Substitutions in an antibody Fv designed against a DUF5655 domain-containing protein

Target, a DUF5655 domain-containing protein from the Terrabacteria group: MTPTLDGYLADQDPDAVRRLLTFRTMVTDLGDDIEERVHRTEVAWARTRVFAAAFIYSSRLEVAVDLLRRVHHPQLRDAFPTTQKVVTHRLTITEDEQLDDVLAGMLAEAYESVGPGTR

Starting Fv: VH: QVQLVQSGAEVKKPGSSVKVSCKASGGSLSDYFVHWVRQAPGQGLEWMGIIAPELEVPYYNQRFKGRVTITADESTSTAYMELSSLRSEDTAVYYCARDQDDDESPFDMDVWGQGTLVTVSS VL: DIVMTQTPLSLSVTPGQPASISCRSSQSPPGRLGKNGLHWYLQKPGQSPQLLIYEVSNRASGVPDRFSGSGSGTDFTLKISRVEAEDVGVYYCMQFHEFLITFGQGTKLEIK

Structure prediction before any mutation:
């Protein structure tokens, strides 16, 4: 059974839910060719390839942004080479103000450079 | 067939560093992840970290962060692992292993080096 | 933190008899991308580990069909339909989750 977004968000922290929905809008505003994939443990966004994801842990929102390079960011928790060309950046979001233009810029780069696929 | 050939056994003093090499033949490192895994005598396998040689981006198991450095040199098809501030409990066989999946891979290590025994003693 | 628990830790088998090794993960392996990164390795005495089963149930190249893997969620099983003398060694499950690769503690298989 494929989880729904409403099902994933049920019983989660209200502030984390609000931040995830804000992040989702930042992602879906990038284009009309994005597929939303809801898993039991996270939500992911893909064109040909997944380029962004988010999950809630307690009151925190964790987001992942895939780029063709390693970048630094104040909220960066980890950067991991998930493929030979792609680095997944995990950021911890605990305040609404952290869903900002810098993050939007990272998402736009991910959408353009990783979303089409790297093969 | 690809082979991973590691540098020879080493005996080290506590407090020193060791650098183990892992040379790939039959392909470029840019097509593969290289992992480092160690095994203390009589113990199980412990993952130390990974590098994507093309990106030159490593990631380390938190248990070793601050003491381990993983690098790669694509021109020589060689990866390196350096462990600093050695202690007696770092005595182990150190393996490199390669992962040839390249599309959001589940990280299966299909080719392993022969292992390098590092002995840390006074 | 992910804990991979193997049972049994030691197994003594008469040649020709079946063997079964269990691996339980403290968290579900299908992560952000829906892929299952549960693998099995065999380390024969004095040798490096070798990949045996990848992605739960796929045999690696050269692995006899008497080896099979199964499972889902947090529970996985490696089966050997008829144990042979060459099967002795330590079997490890391994999982990738949340940027960590974690091995189980190993199951030593011996011939009785």
């Amino acid at each position: 059974m494929t989880p729904t977004l409403d099902g994933y968000l049920a019983d989660q922290d209200p502030d984390a839910v609000r931040r995830l929905l804000t992040f989702r809008t930042m992602v879906t505003d990038l284009g009309d060719d994005i597929e939303e994939r809801v898993h039991r443990t996270e939500v992911a966004w893909a064109r040909t390839r997944v380029f962004a994801a988010a999950f809630i842990y307690s009151s925190r929102l964790e987001v992942a942004v895939d780029l063709l390079r390693r970048v630094h960011h104040p909220q960066l928790r980890d950067a991991f080479p998930t493929t030979q060309k792609v680095v997944t950046h995990r950021l911890t979001i605990t305040e609404d103000e952290q869903l900002d233009d810098v993050l939007a810029g990272m998402l736009a780069e991910a959408y353009e450079s990783v979303g089409p696929g790297t093969r | 067939q690809v082979q991973l050939v590691q540098s020879g056994a080493e005996v080290k003093k506590p407090g020193s560093s060791v650098k183990v090499s892992c040379k790939a033949s039959g392909g470029s490192l840019s097509d593969y992840f290289v992992h480092w895994v160690r095994q203390a005598p009589g113990q199980g396998l412990e993952w130390m970290g990974i590098i994507a040689p093309e990106l030159e981006v490593p990631y380390y198991n938190q248990r070793f962060k601050g003491r381990v450095t993983i690098t790669a040199d694509e021109s020589t098809s060689t990866a390196y692992m350096e462990l600093s501030s050695l202690r007696s409990e770092d005595t182990a066989v150190y393996y490199c292993a390669r992962d040839q999946d390249d599309d959001e891979s589940p990280f299966d290590m299909d080719v392993w080096g022969q292992g390098t025994l590092v002995t840390v003693s006074s | 933190d992910i804990v991979m628990t193997q049972t049994p830790l030691s197994l003594s088998v008469t040649p020709g008899q079946p063997a079964s090794i269990s691996c339980r993960s403290s968290q579900s392996p299908p992560g952000r991308l829906g892929k299952n990164g549960l693998h099995w390795y065999l380390q024969k005495p004095g040798q490096s580990p070798q990949l045996l089963i990848y992605e739960v149930s796929n045999r690696a190249s050269g692995v006899p069909d008497r080896f099979s893997g199964s499972g889902s969620g947090t529970d996985f099983t490696l089966k050997i339909s008829r144990v042979e003398a060459e099967d002795v060694g330590v079997y490890y499950c391994m999982q990738f989750h949340e940027f960590l690769i974690t091995f189980g503690q190993g199951t030593k298989l011996e011939i009785k």

Numbering is sequential along each chain. Binder residues are prefixed VH or VL, and all others belong to the target. The site centres on a strand carrying Asp78, Phe80 and Pro81 and the loop that follows, Thr82 to Lys85. Charged residues, including Glu42, Arg49 and Arg90, lie around it. All structures and binding effects described here are predicted by computation, and none is measured.

Design 1. Following VH Asp101Ala, the Fv is predicted to bind the target more strongly. In CDR-H3, the aspartate only grazes Gln84, whereas alanine packs against it and forms a backbone-to-backbone hydrogen bond. VH Tyr32 gives up its own backbone hydrogen bond to Gln84. A small, uncharged side chain probably lets the two main chains approach. This design becomes the baseline, on which later designs are built and judged until one improves on it.

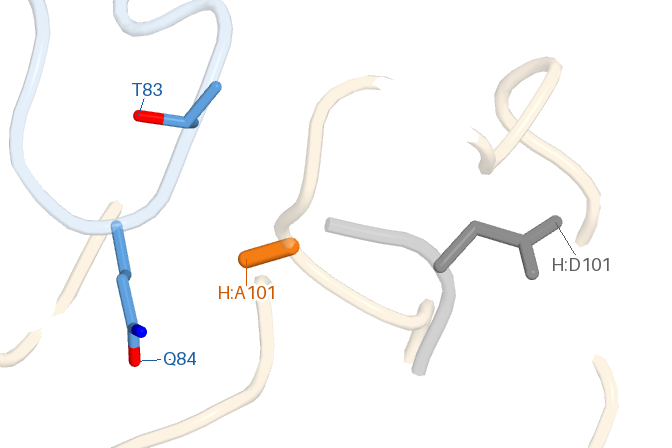
VH Asp101Ala beside target Thr83 and Gln84, with the earlier binder overlaid on the new pose (old side chain gray, new orange, target residues blue). These views use one predicted model apiece and draw its polar contacts as dashes; the description keeps to bonds found in a majority of the models.

Design 2. The VL Arg32Tyr, VL Ile101Phe variant is predicted to bind better than the baseline. In CDR-L1, the arginine forms a salt bridge with Asp66 but lies near the like-charged Arg49. Tyrosine instead rests against Glu42, Ala53 and Ala64, and both it and VL Gly31 make backbone hydrogen bonds to Glu42. In CDR-L3, phenylalanine reaches Phe80, where isoleucine has no stable contact. Relief of repulsion and added aromatic packing may both help, but their shares cannot be separated. Both substitutions enter the baseline.

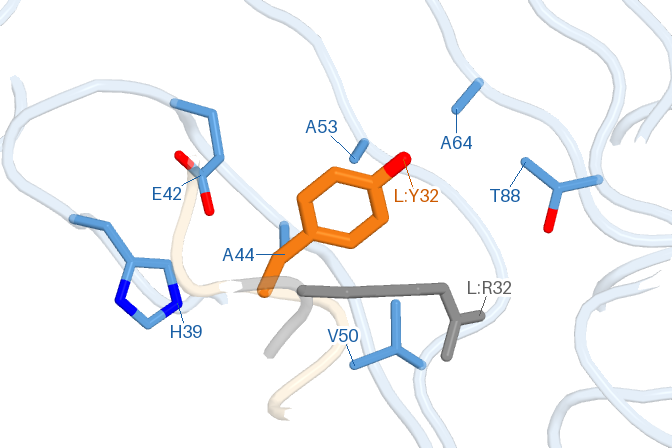
VL Arg32Tyr near target Glu42, Ala53 and Ala64, with the earlier binder overlaid on the new pose.

Design 3. VH Ala52Ser: predicted binding holds steady versus the baseline. Either residue at this CDR-H2 position lies against Pro81. The added hydroxyl finds no hydrogen-bond partner on the target, so it seems to fit without adding much. Alanine is retained.

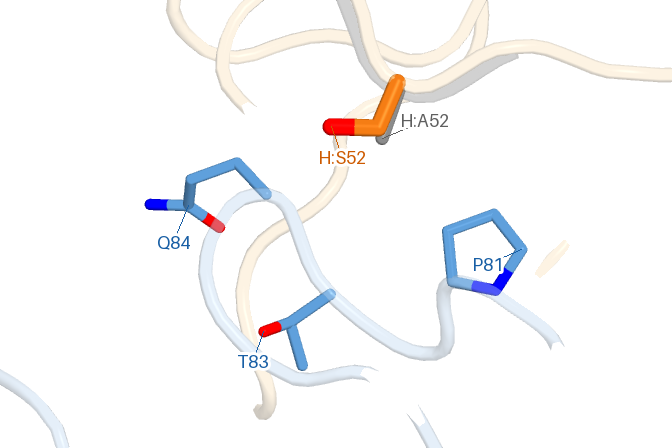
VH Ala52Ser beside target Pro81, Thr83 and Gln84.

Design 4. Following VH Ser105Pro, the Fv is expected to bind far more weakly. The CDR-H3 serine has no lasting target contact, and proline only brushes Thr82. The losses lie elsewhere: the salt bridge from VH Asp103 to Arg49, and the backbone hydrogen bonds from VL Gly31 and VL Tyr32 to Glu42, although VL Leu33 gains one. Proline restricts the backbone and may reshape the loop, disturbing its neighbours. The substitution is dropped.

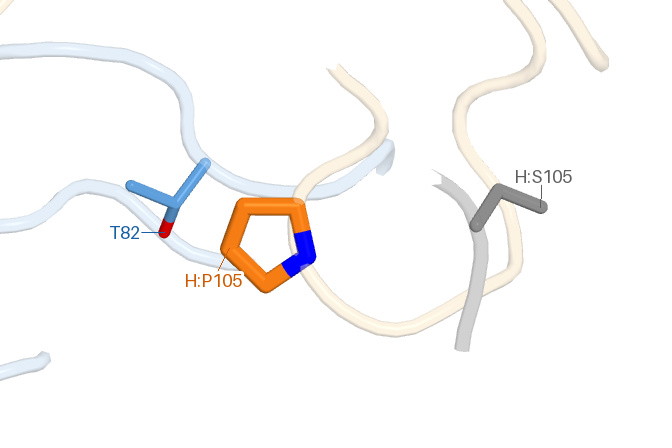
VH Ser105Pro beside target Thr82, with the earlier binder overlaid on the new pose.

Design 5. The VH Asp103Ala, VL Phe99Ser variant is predicted to bind worse. Alanine in CDR-H3 removes the salt bridge to Arg49. In CDR-L3, phenylalanine spans Asp78, Phe80 and Arg90, while serine packs only against Phe80 and hydrogen-bonds to Asp78. That new bond apparently does not offset the lost charge pair and aromatic surface, though either loss could dominate. Neither substitution is kept.

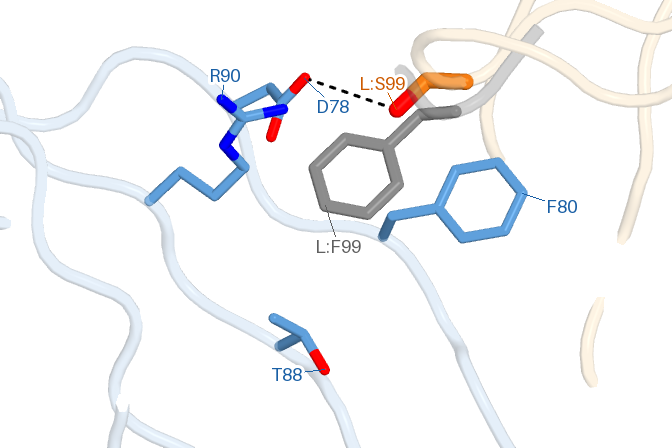
VL Phe99Ser among target Asp78, Phe80, Thr88 and Arg90.

Design 6. VH Asp31Tyr with VL Phe96Arg: computed binding deteriorates sharply versus the baseline. VH residue 31, in CDR-H1, only skims Gln84 in either form. In CDR-L3, phenylalanine packs against Phe80, whereas arginine finds no stable partner. Placing a charge in this nonpolar cluster is the likelier cause, although it is not tested alone. The baseline stands.

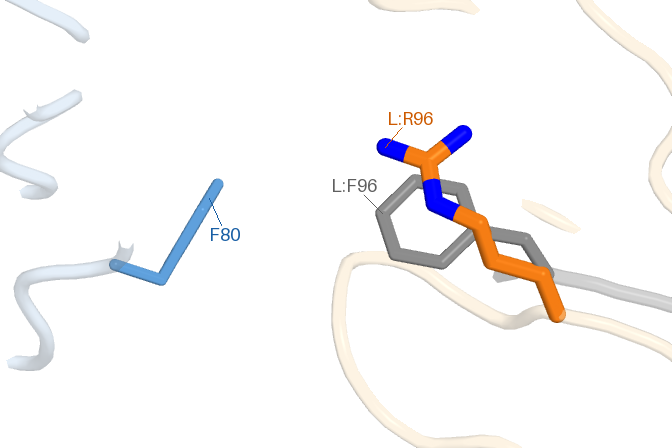
VL Phe96Arg beside target Phe80.

Design 7. Following VL Pro30Tyr and VL Glu98Asp, the Fv is predicted to bind about as strongly as before. The CDR-L1 proline scarcely reaches Thr41 and Glu42, while tyrosine packs against Thr41 and Tyr57 and hydrogen-bonds to the latter. The CDR-L3 aspartate keeps the salt bridge to Arg90 and adds one to Arg77. These gains may be cancelled by VH Phe107 leaving Phe80 and VL Gly31 losing its bond to Glu42. Neither substitution is carried forward.

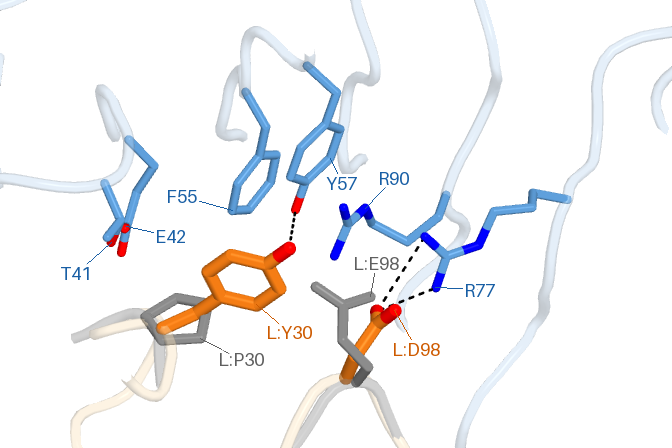
VL Pro30Tyr and VL Glu98Asp with target Thr41, Glu42, Tyr57, Arg77 and Arg90.

Design 8. The VH Tyr59Phe, VH Ala101Val variant is modelled as binding far worse. In CDR-H2, phenylalanine preserves the packing against Asp78 and Phe80 but lacks the hydroxyl that bonds to Asp78. In CDR-H3, valine loses the backbone hydrogen bond and close packing with Gln84, perhaps because its branched side chain holds the loops apart. Each substitution removes a hydrogen bond, so neither can be singled out. Both are discarded.

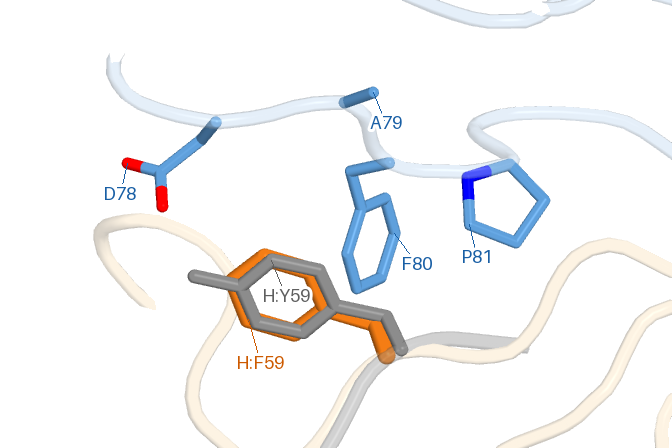
VH Tyr59Phe beside target Asp78, Ala79, Phe80 and Pro81.

Design 9. VH Glu54Ser with VH Val57Ile: predicted binding stays level with the baseline. Both lie in CDR-H2. Serine hydrogen-bonds to the backbone of Gln84, a residue that glutamate only grazes. Isoleucine keeps valine's contacts with Arg70 and Pro81 but not Val87. VL Glu98 also gains a hydrogen bond to target Tyr57, yet the added contacts bring no clear net benefit. The baseline is unchanged.

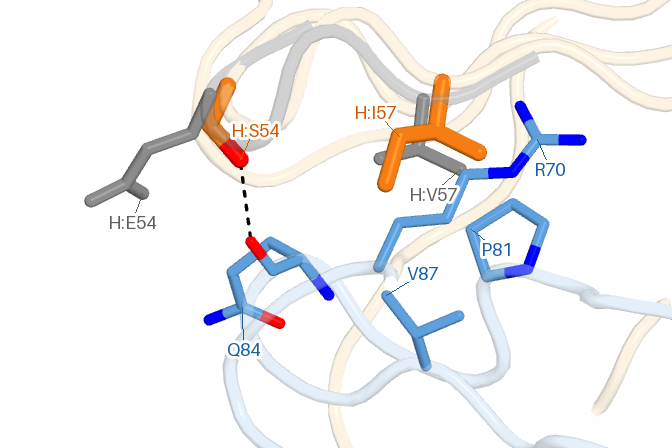
VH Glu54Ser and VH Val57Ile with target Arg70, Pro81, Gln84 and Val87.

Design 10. Following VH Leu55Tyr, the Fv is predicted to bind much more weakly. Both side chains pack against Gln84 and Lys85 from CDR-H2, and the only contact lost is between VH Val57 and Arg70. The larger ring may displace the loop, but the contacts do not explain so large a decline. Leucine stays.

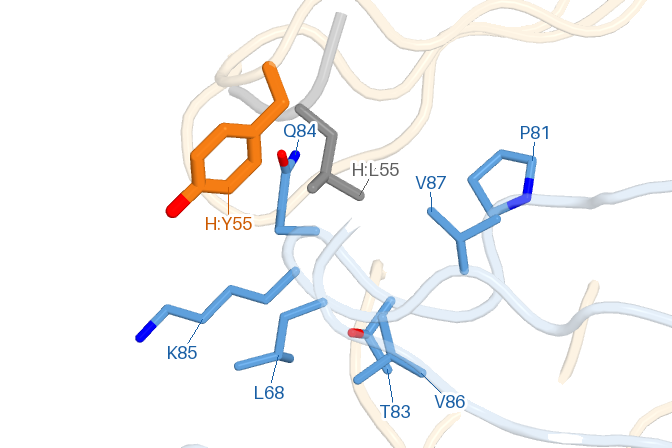
VH Leu55Tyr near target Pro81, Gln84, Lys85 and Val87.

Design 11. The VH Ala101Gly, VH Asp103Ser variant is expected to bind far worse. Glycine loses the packing and backbone hydrogen bond with Gln84, and serine loses the salt bridge to Arg49. The CDR-L1 hydrogen bonds to Glu42 also disappear, and a new salt bridge from VH Glu54 to Lys85 does not compensate. With designs 1 and 8, this suggests that VH position 101 suits a methyl group, which packs without valine's bulk or glycine's flexibility, although neither alternative is tested alone. Both substitutions are dropped.

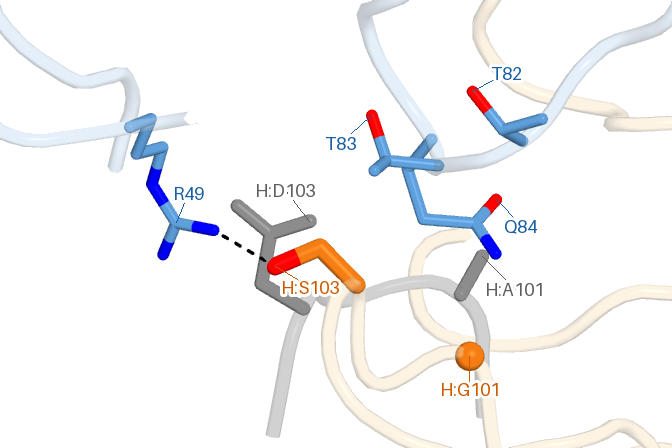
VH Ala101Gly and VH Asp103Ser with target Arg49, Thr82, Thr83 and Gln84.

Design 12. VH Phe33Thr: modelled binding holds steady versus the baseline. The CDR-H1 phenylalanine covers Pro81, Thr82 and Thr83, while threonine reaches only Thr83. Backbone hydrogen bonds to Gln84 and Glu42 are lost as well. New contacts may compensate: VH Ile50 meets Pro81, VH Ala52 meets Gln84, and VH Asp103 hydrogen-bonds to Thr118. Phenylalanine is retained.

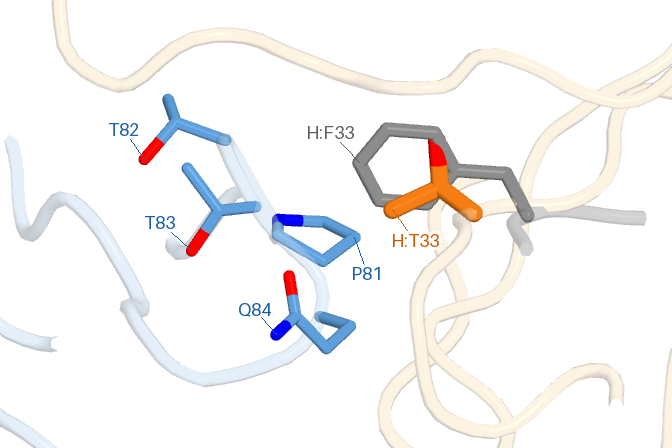
VH Phe33Thr beside target Pro81, Thr82, Thr83 and Gln84.

Design 13. Following VH Leu55Lys and VH Asp102Asn, the Fv is predicted to bind far more weakly. Lysine loses leucine's packing against Gln84 and sets a positive charge beside Lys85. As in design 10, VH Val57 parts from Arg70. VH residue 102 touches the target only lightly in either form. The shared loss suggests that leucine's shape helps seat CDR-H2, though the asparagine may contribute to the decline. Neither substitution is kept.

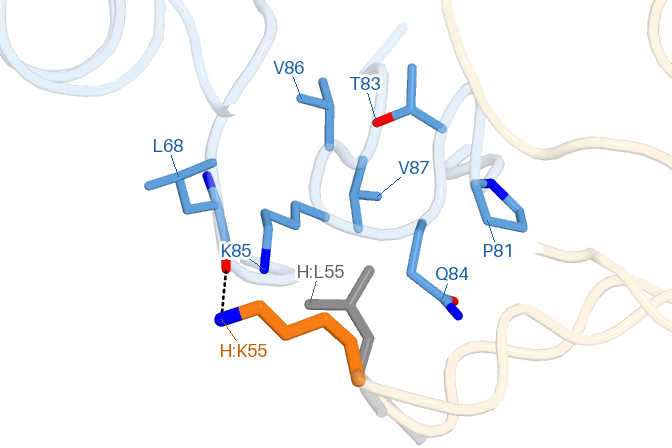
VH Leu55Lys near target Pro81, Gln84, Lys85 and Val87.

Design 14. The VH Phe107Gly variant is computed to bind far worse. Removing this CDR-H3 ring abolishes its packing against Phe80. The backbone hydrogen bonds to Gln84 and Glu42 also go, despite some new CDR-L1 packing. The ring probably both covers Phe80 and supports the surrounding loops. The substitution is discarded.

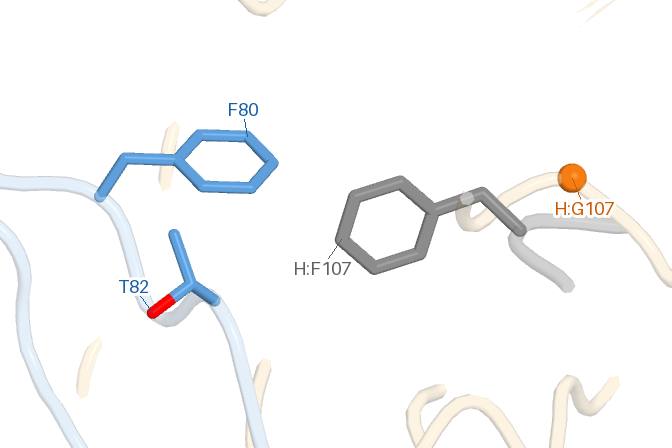
VH Phe107Gly beside target Phe80 and Thr82.

The best overall is design 2, which carries VH Asp101Ala, VL Arg32Tyr and VL Ile101Phe. It is predicted to bind far better than the starting Fv, and its interface is modelled with confidence.

Final Fv: VH: QVQLVQSGAEVKKPGSSVKVSCKASGGSLSDYFVHWVRQAPGQGLEWMGIIAPELEVPYYNQRFKGRVTITADESTSTAYMELSSLRSEDTAVYYCARDQADDESPFDMDVWGQGTLVTVSS VL: DIVMTQTPLSLSVTPGQPASISCRSSQSPPGYLGKNGLHWYLQKPGQSPQLLIYEVSNRASGVPDRFSGSGSGTDFTLKISRVEAEDVGVYYCMQFHEFLFTFGQGTKLEIK

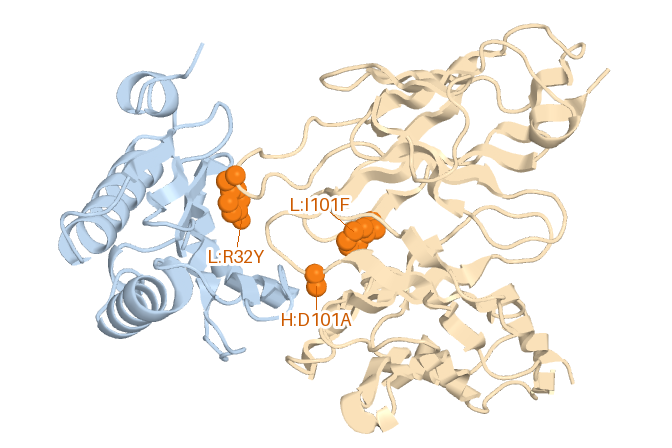
The final complex, with the target pale blue, the binder pale orange and side chains that differ from the start as orange spheres.

Against this target, the predictions favor a largely aromatic enclosure of Phe80, formed by VH Ile50, VH Tyr59, VH Phe107, VL Phe96, VL Phe99 and VL Phe101. Along the Gln84 loop they favor small VH Ala101 and aliphatic VH Leu55, and near Glu42 and Arg49 the neutral VL Tyr32. Polar partners complete the interface: the VH Tyr59 hydroxyl for Asp78, VH Asp103 for Arg49, and an acidic residue at VL 98 for Arg90. Threonine at VH 33 and serine at VH 52 are tolerated without predicted gain. The predictions argue against stripping rings from the Phe80 cluster or adding charge to it, against aromatic or basic residues at VH 55, and against proline at VH 105.